The target is a DUF403 domain-containing protein from Pseudomonadota, or possibly one domain of it. The site spans several helices and adjoining loops, with hydrophobic and charged residues side by side.

Target sequence: MNLRPIIAERVEHLCAAMGTALYQVQGVEEILAKYHSIAFKLSDSPTLQEINNEFDRNFSHTAGMLVGLLRNERGADDQIAKRLSEFVDERAWLVHKLRRTDYLSLRDESGFQAVMRRVAQLENECEQLIELFHSLLVEYFISLGTPREHIEKEHEKALREIYGE

Starting binder, an 88-residue minibinder: MSDDDKDQLNRLFEELIEALSQSTNPEDRKEVKSLLKLVVALMIFFLDDGRTDSALFKAFLDSVKDQVRAIKAKVRRDREAERRRRRR

Predicted complex (target, then binder):
């Protein structure tokens, strides 16, 4: 049996899935960098220079830093820190390990589907982490002085103005 | 975020810096600094993200405008009250 065309097709589908997952990984890294800057780095007397410095900063290690910061602030068993630690591991698998450790799985339908599911699970976790940290930032803004009910009311009003309702 | 939105946030930032310079009451200064932090956090969160939810941004911007108006008025009242105490 010639498996070469089948494996080539599986590689094509896998690469498409990996590209989509990597795009979402970058989305997580962006929101984590914003969360770190806003929740942990921002001083009580901010200046325009501090704002410029934060925008120019390299955020390549932000997820690992946040795991430590969240455990220190919230406890060693913090569930958000646990999810970020798992994200770091799955990102490393996608970027650095998948090809060399799972290539032979592409010769088998069951193995191929298992790799595809793991990539899809990472993409889904990225979407959930983006939503989670978006919500954490909204809660942080509310904690700085804006009542939740006020934000919810103004948000609904703004949606009506944008969409004509 | 639009250029008009950037201008509004910059104006609010400048108004808060002026209010801080005019405040003499430690509690007023603390409140002004908290609002400065909020304005800068909104700048960081919304300024360079093409996926910004503009309805949510407008809700926060409108809330911050109201809070800046209120603290500016409070700073003026507290300065006037302190001035009256000095004069009897």
């Amino acid at each position: 049996m010639n498996l070469r065309p089948i494996i080539a097709e599986r590689v094509e589908h896998l690469c498409a899935a990996m590209g989509t997952a990597l795009y979402q990984v970058q989305g997580v890294e962006e929101i984590l960098a914003k969360y770190h800057s806003i929740a942990f780095k921002l001083s009580d007397s901010p200046t325009l220079q501090e704002i410029n410095n934060e925008f120019d900063r390299n955020f390549s290690h932000t997820a690992g830093m946040l795991v430590g910061l969240l455990r220190n602030e919230r406890g060693a068993d913090d569930q958000i820190a646990k999810r970020l630690s798992e994200f770091v591991d799955e990102r490393a698998w996608l970027v650095h390990k998948l090809r060399r450790t799972d290539y032979l799985s592409l010769r088998d339908e069951s193995g191929f589907q298992a790799v595809m599911r793991r990539v899809a699970q990472l993409e889904n976790e990225c979407e959930q982490l983006i939503e989670l940290f978006h919500s954490l930032l909204v809660e942080y803004f509310i904690s700085l002085g804006t009542p939740r009910e006020h934000i919810e009311k103004e948000h609904e009003k703004a949606l009506r103005e944008i969409y004509g309702e | 975020m639009s250029d008009d939105d950037k201008d509004q946030l910059n104006r609010l930032f400048e108004e808060l810096i002026e209010a801080l310079s005019q405040s003499t009451n430690p509690e007023d200064r603390k409140e002004v600094k908290s609002l400065l932090k909020l304005v800068v956090a909104l700048m960081i969160f919304f300024l360079d993200d093409g996926r910004t939810d503009s309805a949510l941004f407008k809700a926060f911007l409108d809330s911050v405008k109201d809070q800046v108006r209120a603290i500016k008025a409070k700073v003026r009242r507290d300065r006037e009250a302190e001035r009256r105490r000095r004069r009897r």

The binder meets the target mainly through its second and third helices, and all mutations are in the binder. Every structure and outcome here is computed rather than measured.

## Variant 1

After K37N/F46M, the binder is predicted to hold the target far more loosely than the starting design does. Binder K37 lies against target L42 and L144 and forms a salt bridge with D44, while binder F46 only grazes target F141. No reliable pose emerges, but asparagine has neither lysine's reach nor its charge, making K37N the likelier cause.

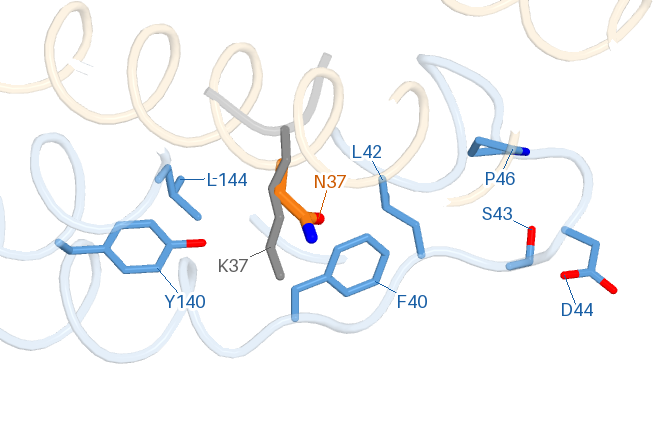
K37N near target L42, D44 and L144, with the old side chain gray, the new one orange and target residues blue. Only one of the repeated predictions is pictured each time, with dashes for its possible hydrogen bonds; the description keeps to bonds found in a majority of the models.

## Variant 2

With D53F/F60M applied, predicted binding is reduced. Binder D53, in a loop, hardly reaches target H155, whereas F60 in helix 3 sits against target V138, F141 and I151. The variant's placement is uncertain; flexible methionine may replace that broad ring poorly.

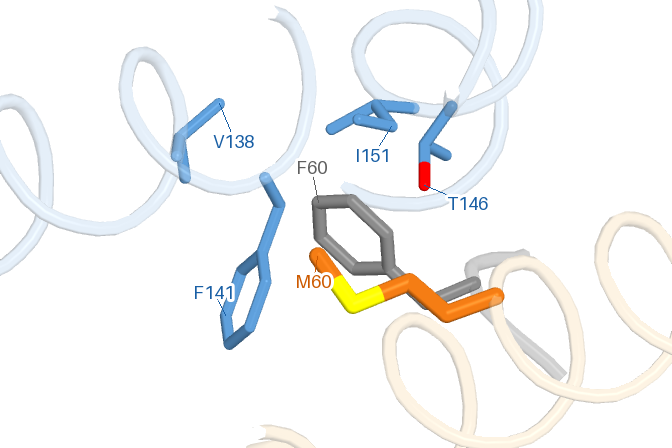
F60M with target V138, F141, T146 and I151.

## Variant 3

For L38M/L42V, the prediction is essentially no change in affinity. In helix 2, binder M38 keeps target L144 but loses F141, which binder V42 still touches. Binder A55 also loses target A158. The two mutated positions seem to accept modest hydrophobic exchanges, and the starting design stays.

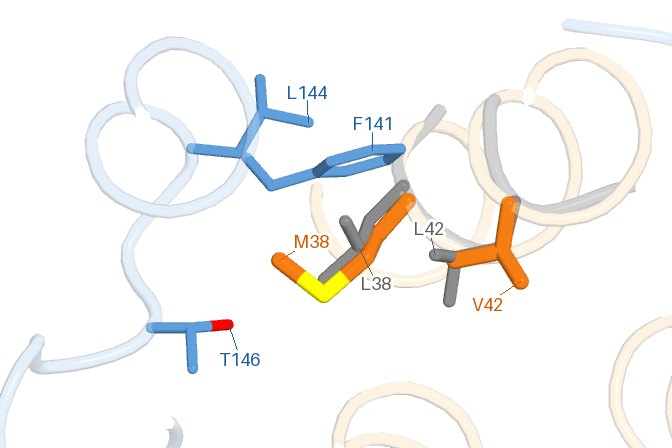
L38M/L42V with target F141, L144 and T146.

## Variant 4

The K37E/L42R variant's predicted affinity sinks far below that of the best design so far. There is no dependable pose, but both changes look costly. Glutamate would face the target's acidic D44, and arginine would bring charge to the hydrophobic patch at target F141.

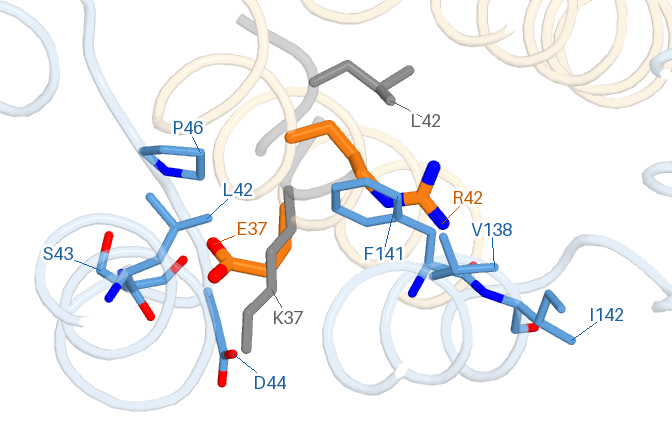
K37E/L42R laid onto the earlier design's pose, near target D44 and F141.

## Variant 5

The L38M/D48P pair is expected to leave affinity about where it was. Binder M38 again gives up target F141 and keeps L144, this time adding G145. In the loop after helix 2, binder D48 only brushes target F55, so proline has little contact to lose. Neither mutation is kept.

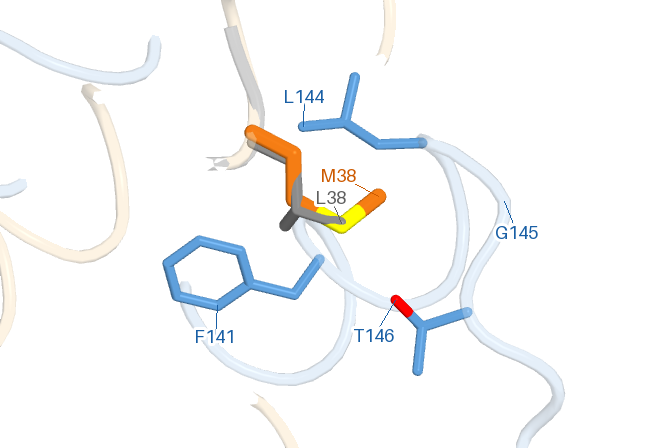
L38M with target F141, L144 and G145.

## Variant 6

Affinity for F45T/A55L is predicted to be compromised. Binder F45, at the end of helix 2, rests against target H134, L137 and F141, and its backbone hydrogen-bonds to K34. Binder A55 meets target A158 and L159. Without a trustworthy pose the cause stays open, though threonine could hardly cover the surface that the ring does.

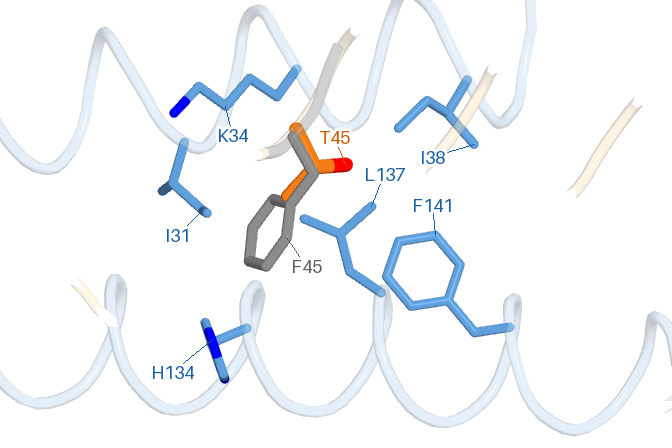
F45T with target K34, H134, L137 and F141.

## Variant 7

After R51Q/A55K, the modelled binder holds on about as tightly as the best design so far. Binder position 51 loses its salt bridge to target E30, while K55 keeps target A158 and trades L159 for a salt bridge with E161. These effects may cancel, and the starting design stands. Position 55 can evidently take a long side chain, which points to F45T in the previous variant.

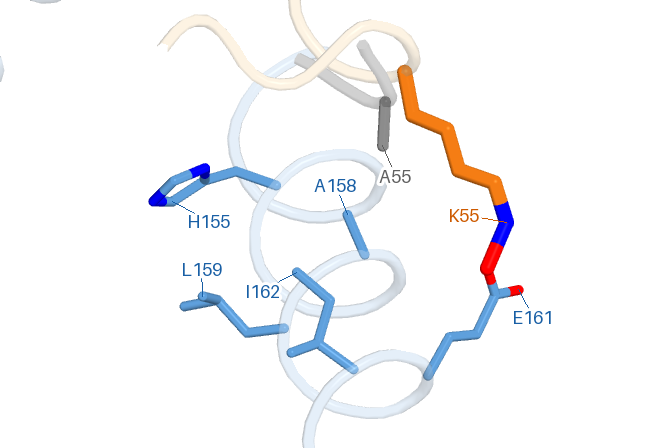
A55K with target A158, L159 and E161.

## Variant 8

With F13W/F60L applied, binding is expected to weaken. Binder F13, in helix 1, contacts target T47 and L48. The complex is too uncertain to read: tryptophan may crowd that spot, or leucine may underfill the space beside target V138, F141 and I151.

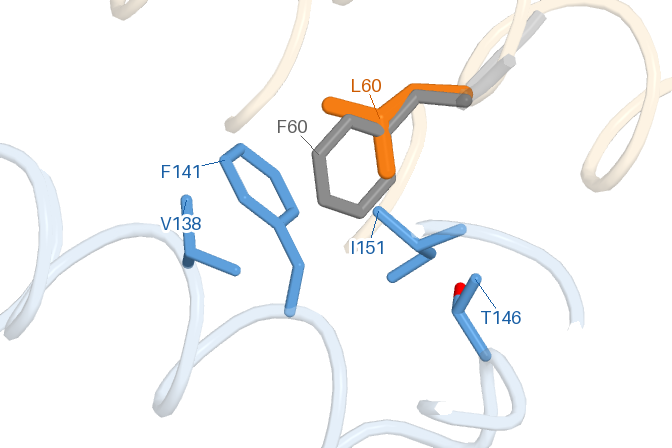
F60L with target V138, F141 and I151.

## Variant 9

For V40F alone, the predicted outcome is a loss of affinity. Binder V40, in helix 2, nestles among target L42, P46 and I51. No convincing pose forms, and the simplest inference is that a phenyl ring is too large here.

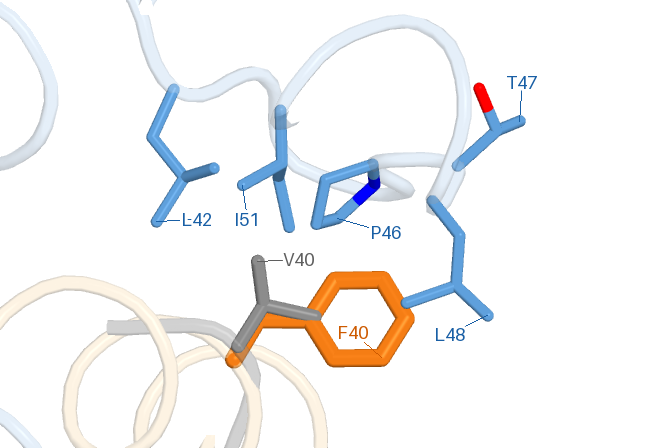
V40F with target L42, P46 and I51.

## Variant 10

The L36M/D49N variant's computed affinity rises above that of the best design so far. Binder M36 touches target P46 as leucine did, loop residue N49 gives up the salt bridge to target K34, and binder I44 gains target I51. The contacts do not clearly explain the gain, but that salt bridge appears dispensable. Both mutations are carried forward.

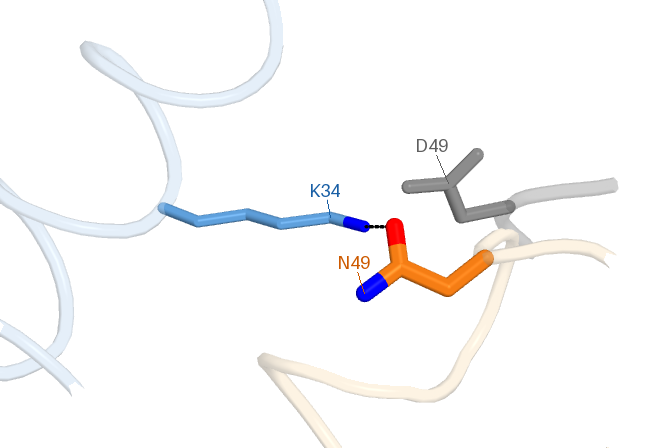
D49N beside target K34.

## Variant 11

The F60D/Q67M pair is predicted to compromise affinity severely. Binder F60 now contacts target V138, F141, T146 and I151, while Q67 only skims target G145 and T146. The variant has no settled pose. Putting a carboxylate into that largely nonpolar pocket is probably the main penalty.

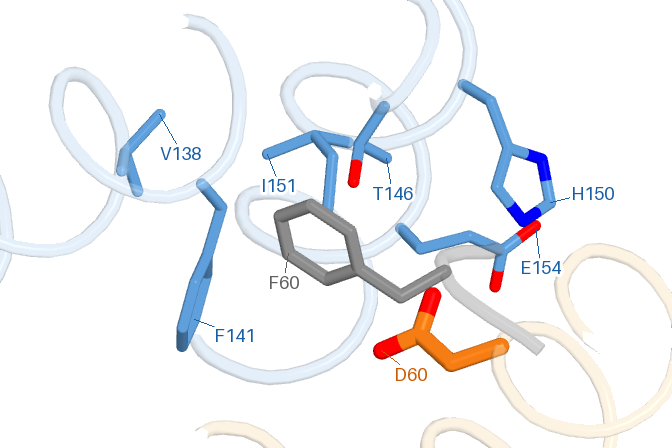
F60D with target V138, F141, T146 and I151.

## Variant 12

Predicted affinity for R51F/S63A is improved. By now binder R51 has no stable partner, whereas phenylalanine lies against target E30, I31, K34 and I130. Binder A63, like the serine, only lightly touches the target around H150. Binder F45 also gains target I31, and I44 and Q67 gain hydrogen bonds to target K34 and T146. The newly covered surface at position 51 is the likeliest explanation, though it is not isolated. Both mutations are kept.

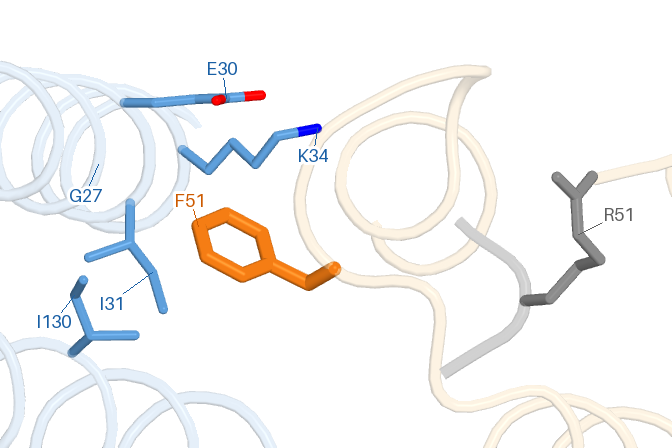
R51F with target E30, I31, K34 and I130, the old binder laid onto the new pose.

## Variant 13

After L47R/K58L, the binder is predicted to grip more tightly than the best design so far. Binder L47 sat against target F55, while arginine only brushes I51, E54 and F55; position 58 has no lasting contact either way. Binder F51 gains a backbone hydrogen bond to target H134, but several contacts from helix 2 disappear. The contacts leave this gain unexplained. Both mutations go forward.

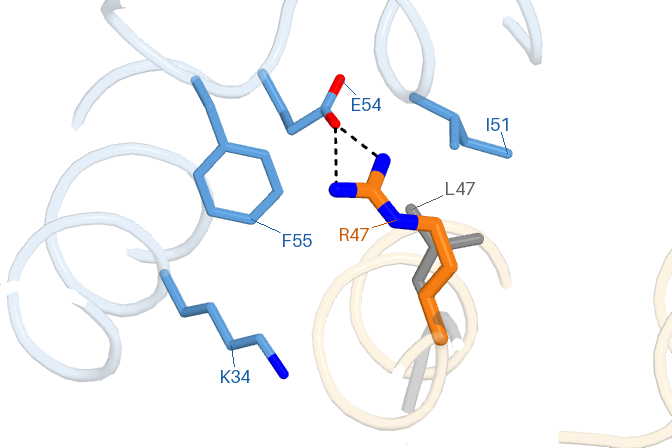
L47R with target I51, E54 and F55.

## Variant 14

With D62R applied, predicted binding is enhanced. Binder D62, in helix 3, hydrogen-bonds to target H150 but sits close to the acidic E154. Arginine still lies along E154 and reaches target E161 for a salt bridge, while binder D66 takes over the bond to H150. Replacing repulsion with attraction plausibly outweighs the nearness of target K157. This single mutation is kept.

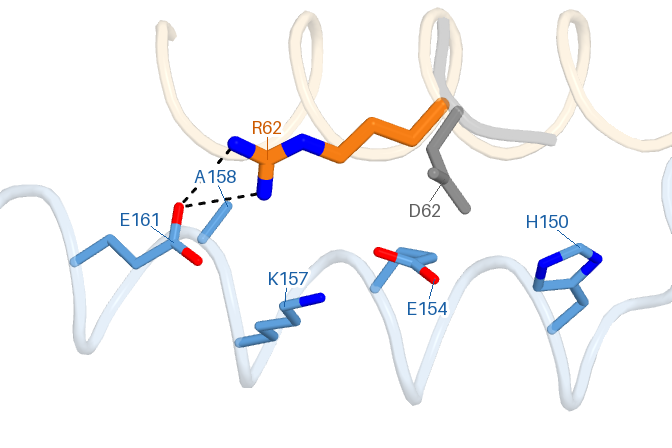
D62R with target H150, E154, K157 and E161.

## Variant 15

For L56V/R62V, the prediction is a loss of affinity. Binder V56 keeps target H155 and adds V138, and V62 still touches target E154, but the salt bridge to E161 is gone. That loss is a likely cause, along with valine's poor fit to helices. Neither mutation is retained.

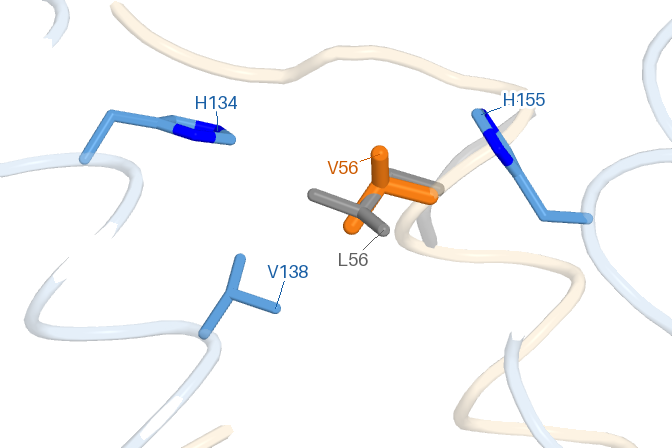
L56V with target H134, V138 and H155.

## Variant 16

The M36F/F60W variant's modelled affinity falls far below that of the best design so far. Binder position 36 loses its faint contact with target P46. Binder W60 keeps target F141 and I151 but exchanges V138 for T146, and binder M43 and R47 both lose target I51. The larger ring may sit poorly and shift the binder. Both mutations are dropped.

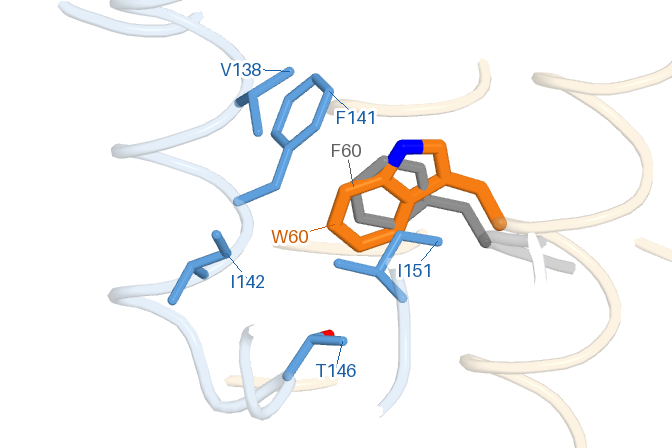
F60W with target V138, F141, T146 and I151.

## Variant 17

The D48P/F51P pair is expected to cut affinity sharply. Binder P48 removes an acid near target E30, but P51 abandons target G27, E30, I31 and I130 and merely grazes Y163. Since D48P was tolerated in variant 5, losing the ring is the stronger suspect, although two prolines may also distort the loop.

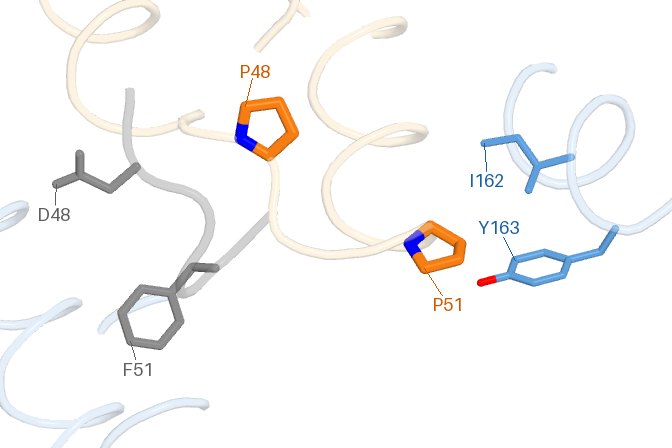
D48P/F51P with target I162 and Y163, the old binder laid onto the new pose.

## The best design

The best overall is variant 14, carrying L36M/L47R/D49N/R51F/K58L/D62R/S63A. Its interface is modelled with confidence, and its predicted affinity is far above the starting design's.

Final sequence: MSDDDKDQLNRLFEELIEALSQSTNPEDRKEVKSLMKLVVALMIFFRDNGFTDSALFLAFLRAVKDQVRAIKAKVRRDREAERRRRRR

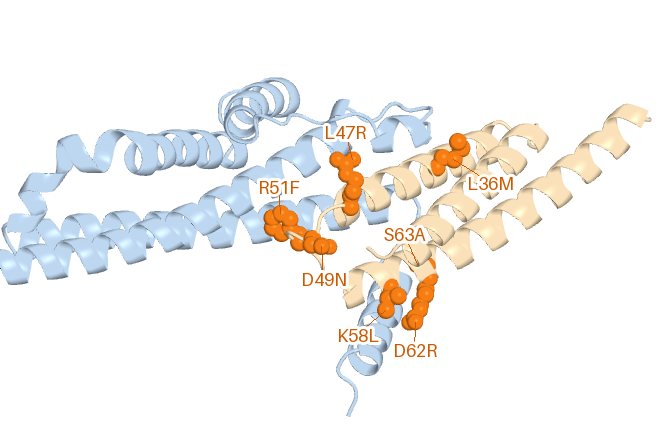
The final complex, with the target pale blue, the binder pale orange and side chains that differ from the start as orange spheres.

## What this target wants

The predictions favor a hydrophobic core around target F141, formed by binder L38, A41, L42, F45 and F60, with I44 against target I38 and F55. Phenylalanine looks best at binder positions 45 and 60; every replacement fared worse, though always alongside another mutation. Binder position 40 favors compact valine over phenylalanine, while 38 and 42 accept similar hydrophobic residues. A ring at binder position 51 extends the interface toward target I31 and I130.

At the edges, the predictions favor long, positive side chains: binder K37 facing target D44, and R62 between target E154 and E161. They argue against acids at those two positions, charge in the core, extra bulk at 40 or 60, and proline in place of the ring at 51.